How do you grip a surface made largely of β-strands, where greasy and aromatic side chains alternate with polar groups and acids? A binder has to cover the first kind without stranding the second away from water. That is the problem this PqqD family protein from Neisseriales sets for an 80-residue minibinder. All structures and binding effects here are computed, and none has been measured.

Target: MTNNLTLTSSVQRKDKDVAETEFENNVILLHIEHGKYYNFNETSSDLWRWLQEVTTGENLAEQLHQKYDCSLAQSQSDVLNFLHELLRADLLIHKS

Starting binder: MIKELGANPSFAEAEKYVKAGIELYRRFRHLKKSGAPKEAYEKVKEEFLKLFEEYLKKIGDANKEYTALIMLIYKLFMEQ

The predicted pose of the binder on its target:
């Protein structure tokens, strides 16, 4: 339960056994083995796409900050929350 | 003009079709991986296609996100 996931952690999406489609440019995921599905909003869809390569929460937050008119602090908070959600859903590779 | 056809059948009903479709695909995949006879897993695919037809009749385009999901499941079956 306690996870040392921070904004400087190396992360990448985990898409093994994950099927993906899009609706109105938003990502929809199906985790086949878990039988669970997720509908991502616009910003979460961008984060998911940017997680295709290994990156960090800091980089993701900067990308959100640049693309959307939101503060860096808000972007960092949103990214960290999203990364925790992905980790709980078994959709994130996290190197501690 | 917007016709709110509150004719959205029920998001709960659309979700039931999608959940059933997911379970059928998981079973189809399990049967193929376990070496079951082709007739066994093709029968599961046939059951999904009937479910898919019912979804189109009863839900149609009333719930576009669940429709995208069941279309994804359809594509998964067709790729096998």

The binder lays helices 1 and 3 across the site. Each design adds mutations to the incumbent, the best binder so far.

## Design 1: R26K, K75R

The R26K/K75R variant is predicted to bind more strongly than the starting binder. On helix 1, K26 keeps arginine's backbone hydrogen bond to target E33, gives up the one to I32, and rests against both residues. On helix 3, K75 had no lasting partner, whereas R75 hydrogen-bonds to target T21. That added reach may explain the gain, though the mutations are not separated. Both carry forward.

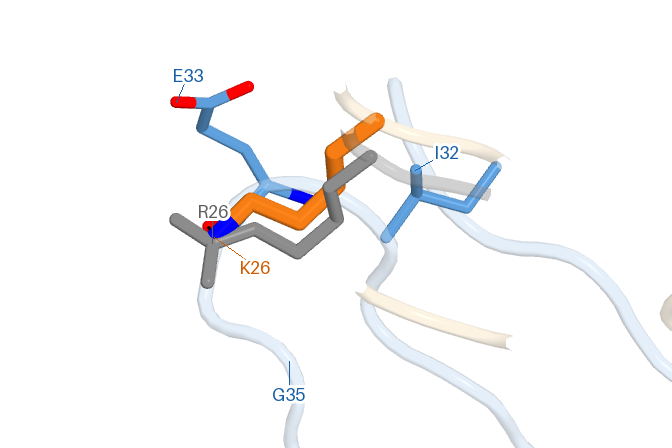
R26K beside target I32, E33 and G35, with the old side chain gray, the new one orange and target residues blue. Here and below, any dashes link polar atoms that lie close in one sampled model; a bond that most other predictions lack is treated as absent in the text.

## Design 2: M1S, E15H, I22A

This trio seems binding-neutral in the prediction. The previously unengaged N-terminus now makes backbone hydrogen bonds to target N41 and S44, and H15 keeps the bond to target Y37. But A22 hardly reaches the L30/Y37 patch that isoleucine covered. Gains and losses may cancel, and the incumbent stays.

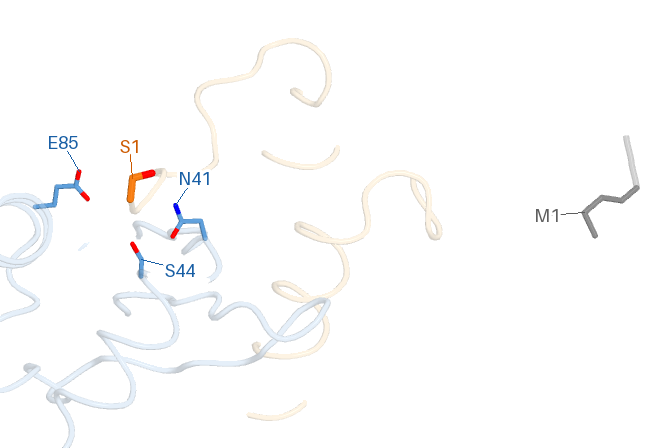
M1S near target N41, S44 and E85, with the old binder overlaid on the new pose.

## Design 3: F11E, L51V, E79Q

With these mutations, the modelled interaction about matches the incumbent's. None of the positions, in a loop, helix 2 and helix 3 respectively, holds a contact with the target before or after. Nothing is kept.

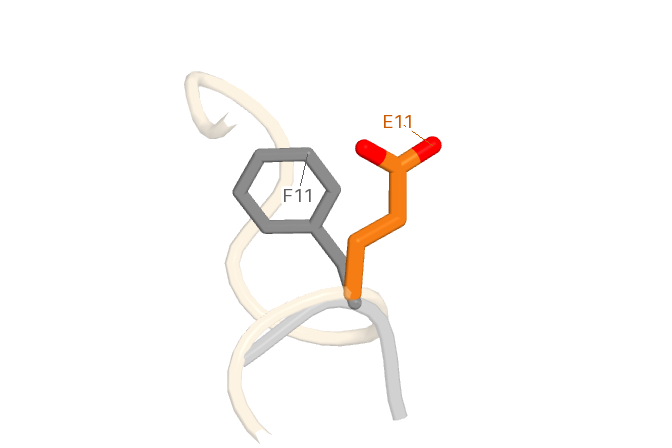
F11E, with no target residue close enough to draw.

## Design 4: E15F, I22L

E15F and I22L undermine the predicted interaction. F15 leans on target Y37 but cannot hydrogen-bond to it, while L22 extends the old contacts to target I32. Binder Y66 also loses touch with Y37. Extra nonpolar contact may be a poor trade for the polar bond, and the pair is dropped.

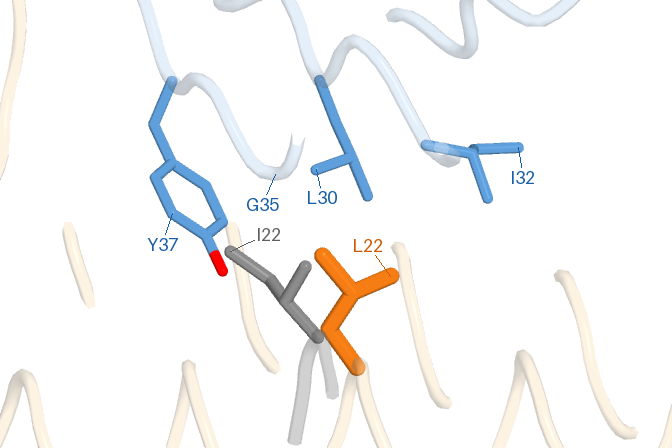
I22L among target L30, I32, G35 and Y37.

## Design 5: E15D, V18N, A68P

Introduced into the incumbent, these mutations produce a computed loss in binding. D15 preserves the hydrogen bond to target Y37, N18 moves against that ring, and P68 contacts target F23 and I28 more fully than alanine. The costs may lie elsewhere: proline strains a helix, and asparagine is costly to bury. The incumbent stands.

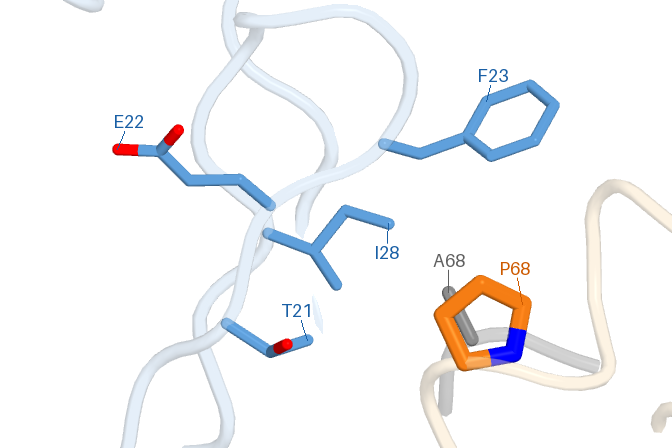
A68P facing target T21, E22, F23 and I28.

## Design 6: E15Q, K19R, L69M

Here the predicted result is a large loss. Q15 still bonds to target Y37, R19 only grazes it as lysine did, and M69 touches target I28 and Y37 just as leucine did. These contacts do not explain the drop, and the design is discarded.

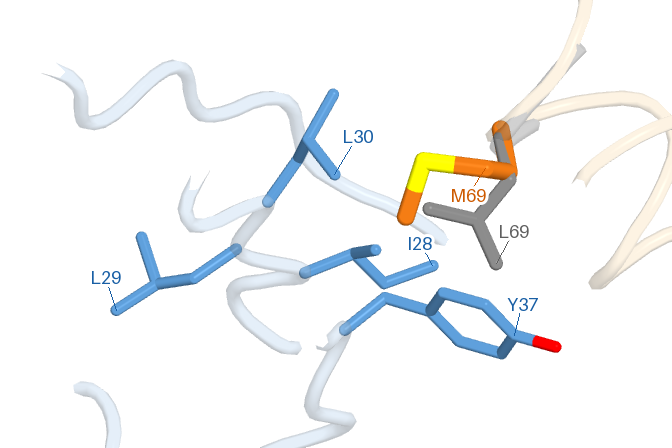
L69M beside target I28, L29, L30 and Y37.

## Design 7: E15R, E65P, L72F

This variant is predicted to be a far weaker binder. R15 loses the hydrogen bond to target Y37. P65 loses the one to target N39, along with most contact with F23. F72 covers the same target stretch as leucine, A19 to T21. The lost bonds, proline and added bulk are all suspects, and none of the mutations survives.

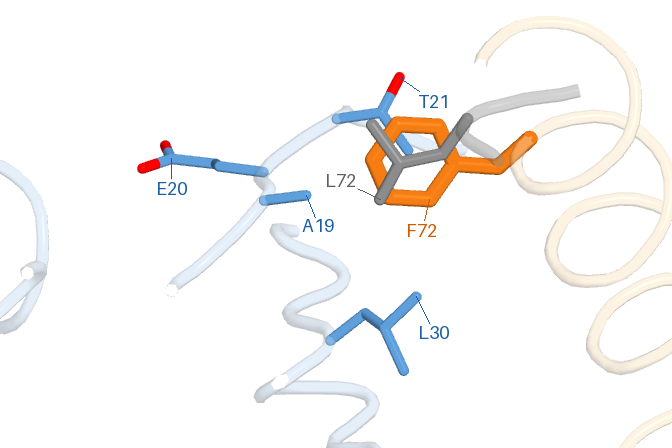
L72F over target A19, E20, T21 and L30.

## Design 8: M1S, K64P, E65V

These mutations seem to help binding in the model. S1 again hydrogen-bonds through its backbone to target N41 and S44. Early in helix 3, P64 and V65 both keep contact with target F23, although valine gives up the bond to N39. Nonpolar groups plausibly suit that ring better than charged ones, and proline is easier to accommodate near a helix's start. All three join the incumbent.

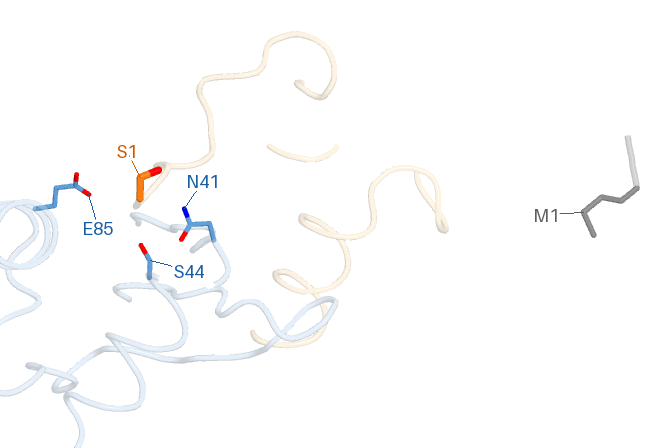
M1S with target N41, S44 and E85, the old binder superposed on the new pose.

## Design 9: P64T, L76M

Carrying this pair, the binder is expected to hold the target about as well as the incumbent. T64 draws away from target F23, while M76 reaches beyond target A19 to L30 and I32. One may offset the other, and neither is adopted.

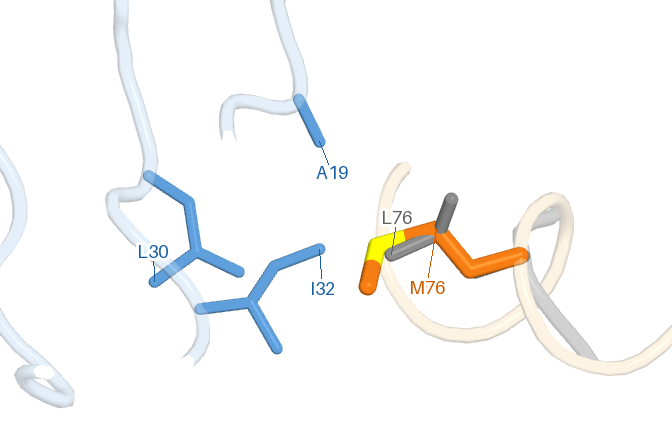
L76M near target A19, L30 and I32.

## Design 10: A68R, I73Y, R75V

These mutations badly undermine the predicted interaction. R68 gains contact with target T21, F23 and I28 and bonds to the E22 backbone, and Y73 presses on target L30. However, V75 forfeits the T21 bond, binder I22 leaves L30, and binder K26 loses its E33 bond. The larger side chains may be displacing helix 1. The incumbent remains.

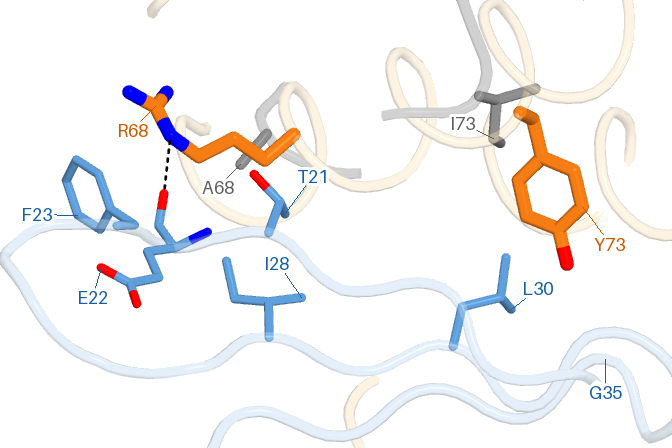
A68R and I73Y against target T21, E22, F23, I28, L30 and G35.

## Design 11: E4I, I73Y

In the incumbent, E4I and I73Y produce a steep computed loss. E4, on the binder's N-terminal strand, lay against target K36 and Y38 and formed a salt bridge with K36, which isoleucine cannot do. I73 only brushed target L30. The variant has no reliable pose, so its contacts cannot be read, and it is set aside.

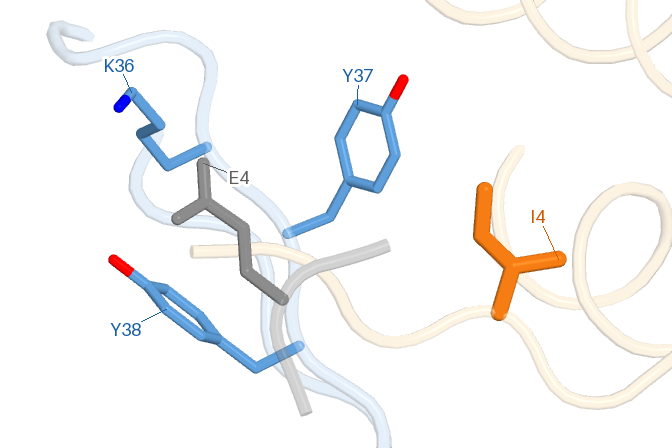
E4I near target K36, Y37 and Y38, with the variant laid onto the earlier design's pose.

## Design 12: K26H, L72T, I73L

The predicted result is a large loss relative to the incumbent. H26 bonds to the backbone of target I32 instead of E33, and binder R29 loses its salt bridge to E33. T72 scarcely reaches the strand that leucine covered, while L73 gains contact with target L30. Both helices appear to loosen their hold, and nothing carries forward.

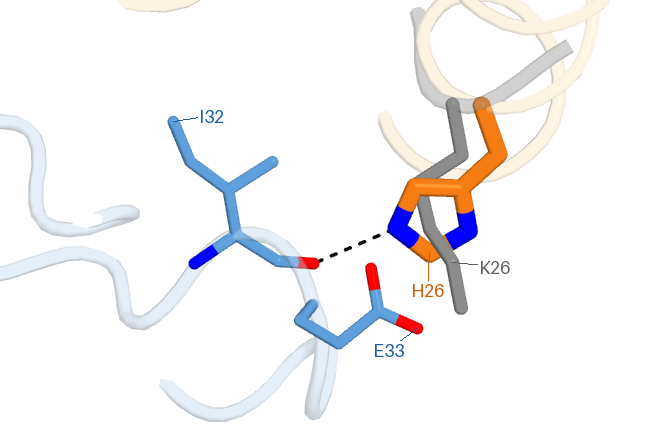
K26H beside target I32 and E33.

## Design 13: E15D, A68K, L69V

This variant is predicted to bind more strongly than the incumbent. D15 keeps the bond to target Y37. K68 lies against target F23 and I28, presumably using its hydrocarbon stem, where alanine made only glancing contacts. V69 releases I28 but stays on Y37. Shrinking one side chain may make room for its neighbor, though no design isolates this. All three are kept.

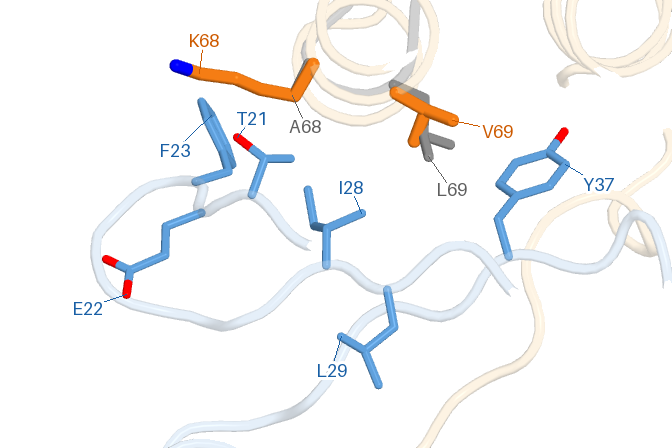
A68K and L69V facing target T21, E22, F23, I28, L29 and Y37.

## Design 14: K26P, L72W

This pair seems to hurt predicted binding severely. No trustworthy pose emerges, so any explanation is tentative. Proline may distort helix 1 where K26 held target I32 and E33, and tryptophan may be too large for leucine's place on target A19 to T21. Both are rejected.

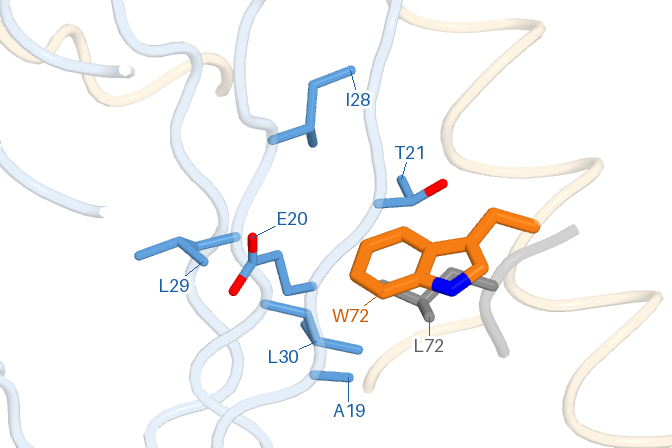
L72W near target A19, E20, T21, I28, L29 and L30.

## Design 15: K68L, L76F

With these mutations, the modelled interaction is weaker than the incumbent's. L68 keeps target F23 but trades I28 for T21. F76 spreads from target A19 to D17, V18, L30 and I32, while binder I22 loses Y37 and binder K26 loses I32. The new contacts may come at helix 1's expense, and the incumbent holds.

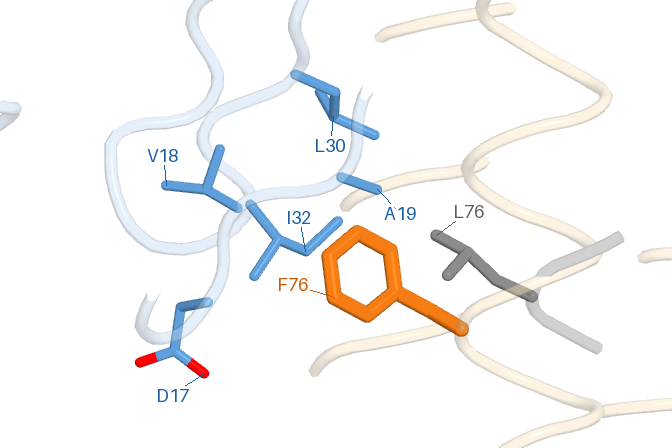
L76F among target D17, V18, A19, L30 and I32.

## Design 16: V18L, K68Y, V69M

These mutations undermine the computed interaction. L18 stays on target Y37, Y68 leaves target I28 for T21 and E22 while keeping F23, and M69 reaches I28. Enlarging all three side chains may crowd the interface, so they are not retained.

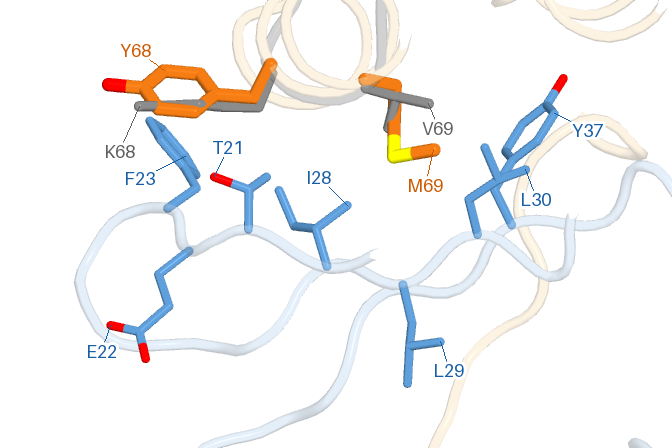
K68Y and V69M beside target T21, E22, F23, I28, L29, L30 and Y37.

## What this target wants

The best binder is design 13, which has a confidently modelled interface and is predicted to bind far better than the start. It carries M1S, E15D, R26K, K64P, E65V, A68K, L69V and K75R.

Final binder: SIKELGANPSFAEADKYVKAGIELYKRFRHLKKSGAPKEAYEKVKEEFLKLFEEYLKKIGDANPVYTKVIMLIYRLFMEQ

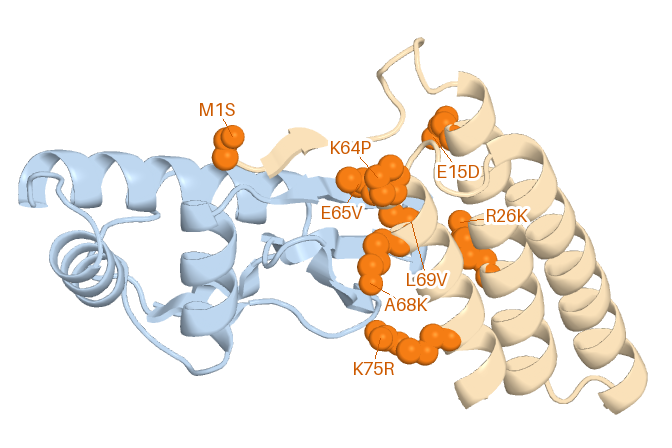
The final complex, with the target pale blue, the binder pale orange and side chains that differ from the start as orange spheres.

The predictions favor modest nonpolar side chains at the center: binder V18, I22 and V69, alongside Y66, around target Y37; P64, V65 and the stem of K68 on target F23; and L72 across target A19 to T21.

Around these, they favor well-placed polar groups. Binder position 15 suits a hydrogen-bond partner for Y37, K26 and R29 engage target E33, and R75 now bonds to the E20 backbone. The N-terminal segment pairs its backbone with target Y37, N39 and N41, while I2 tucks against Y38, F40 and F82.

Because mutations always came in groups, the warnings are inferences. Every design that replaced L72 or I73 was predicted to bind far worse, and methionine at 69 and proline beyond the start of a helix appeared only in weaker designs. Above all, the predictions caution against bulk that gains contacts for one helix while costing the other its hold.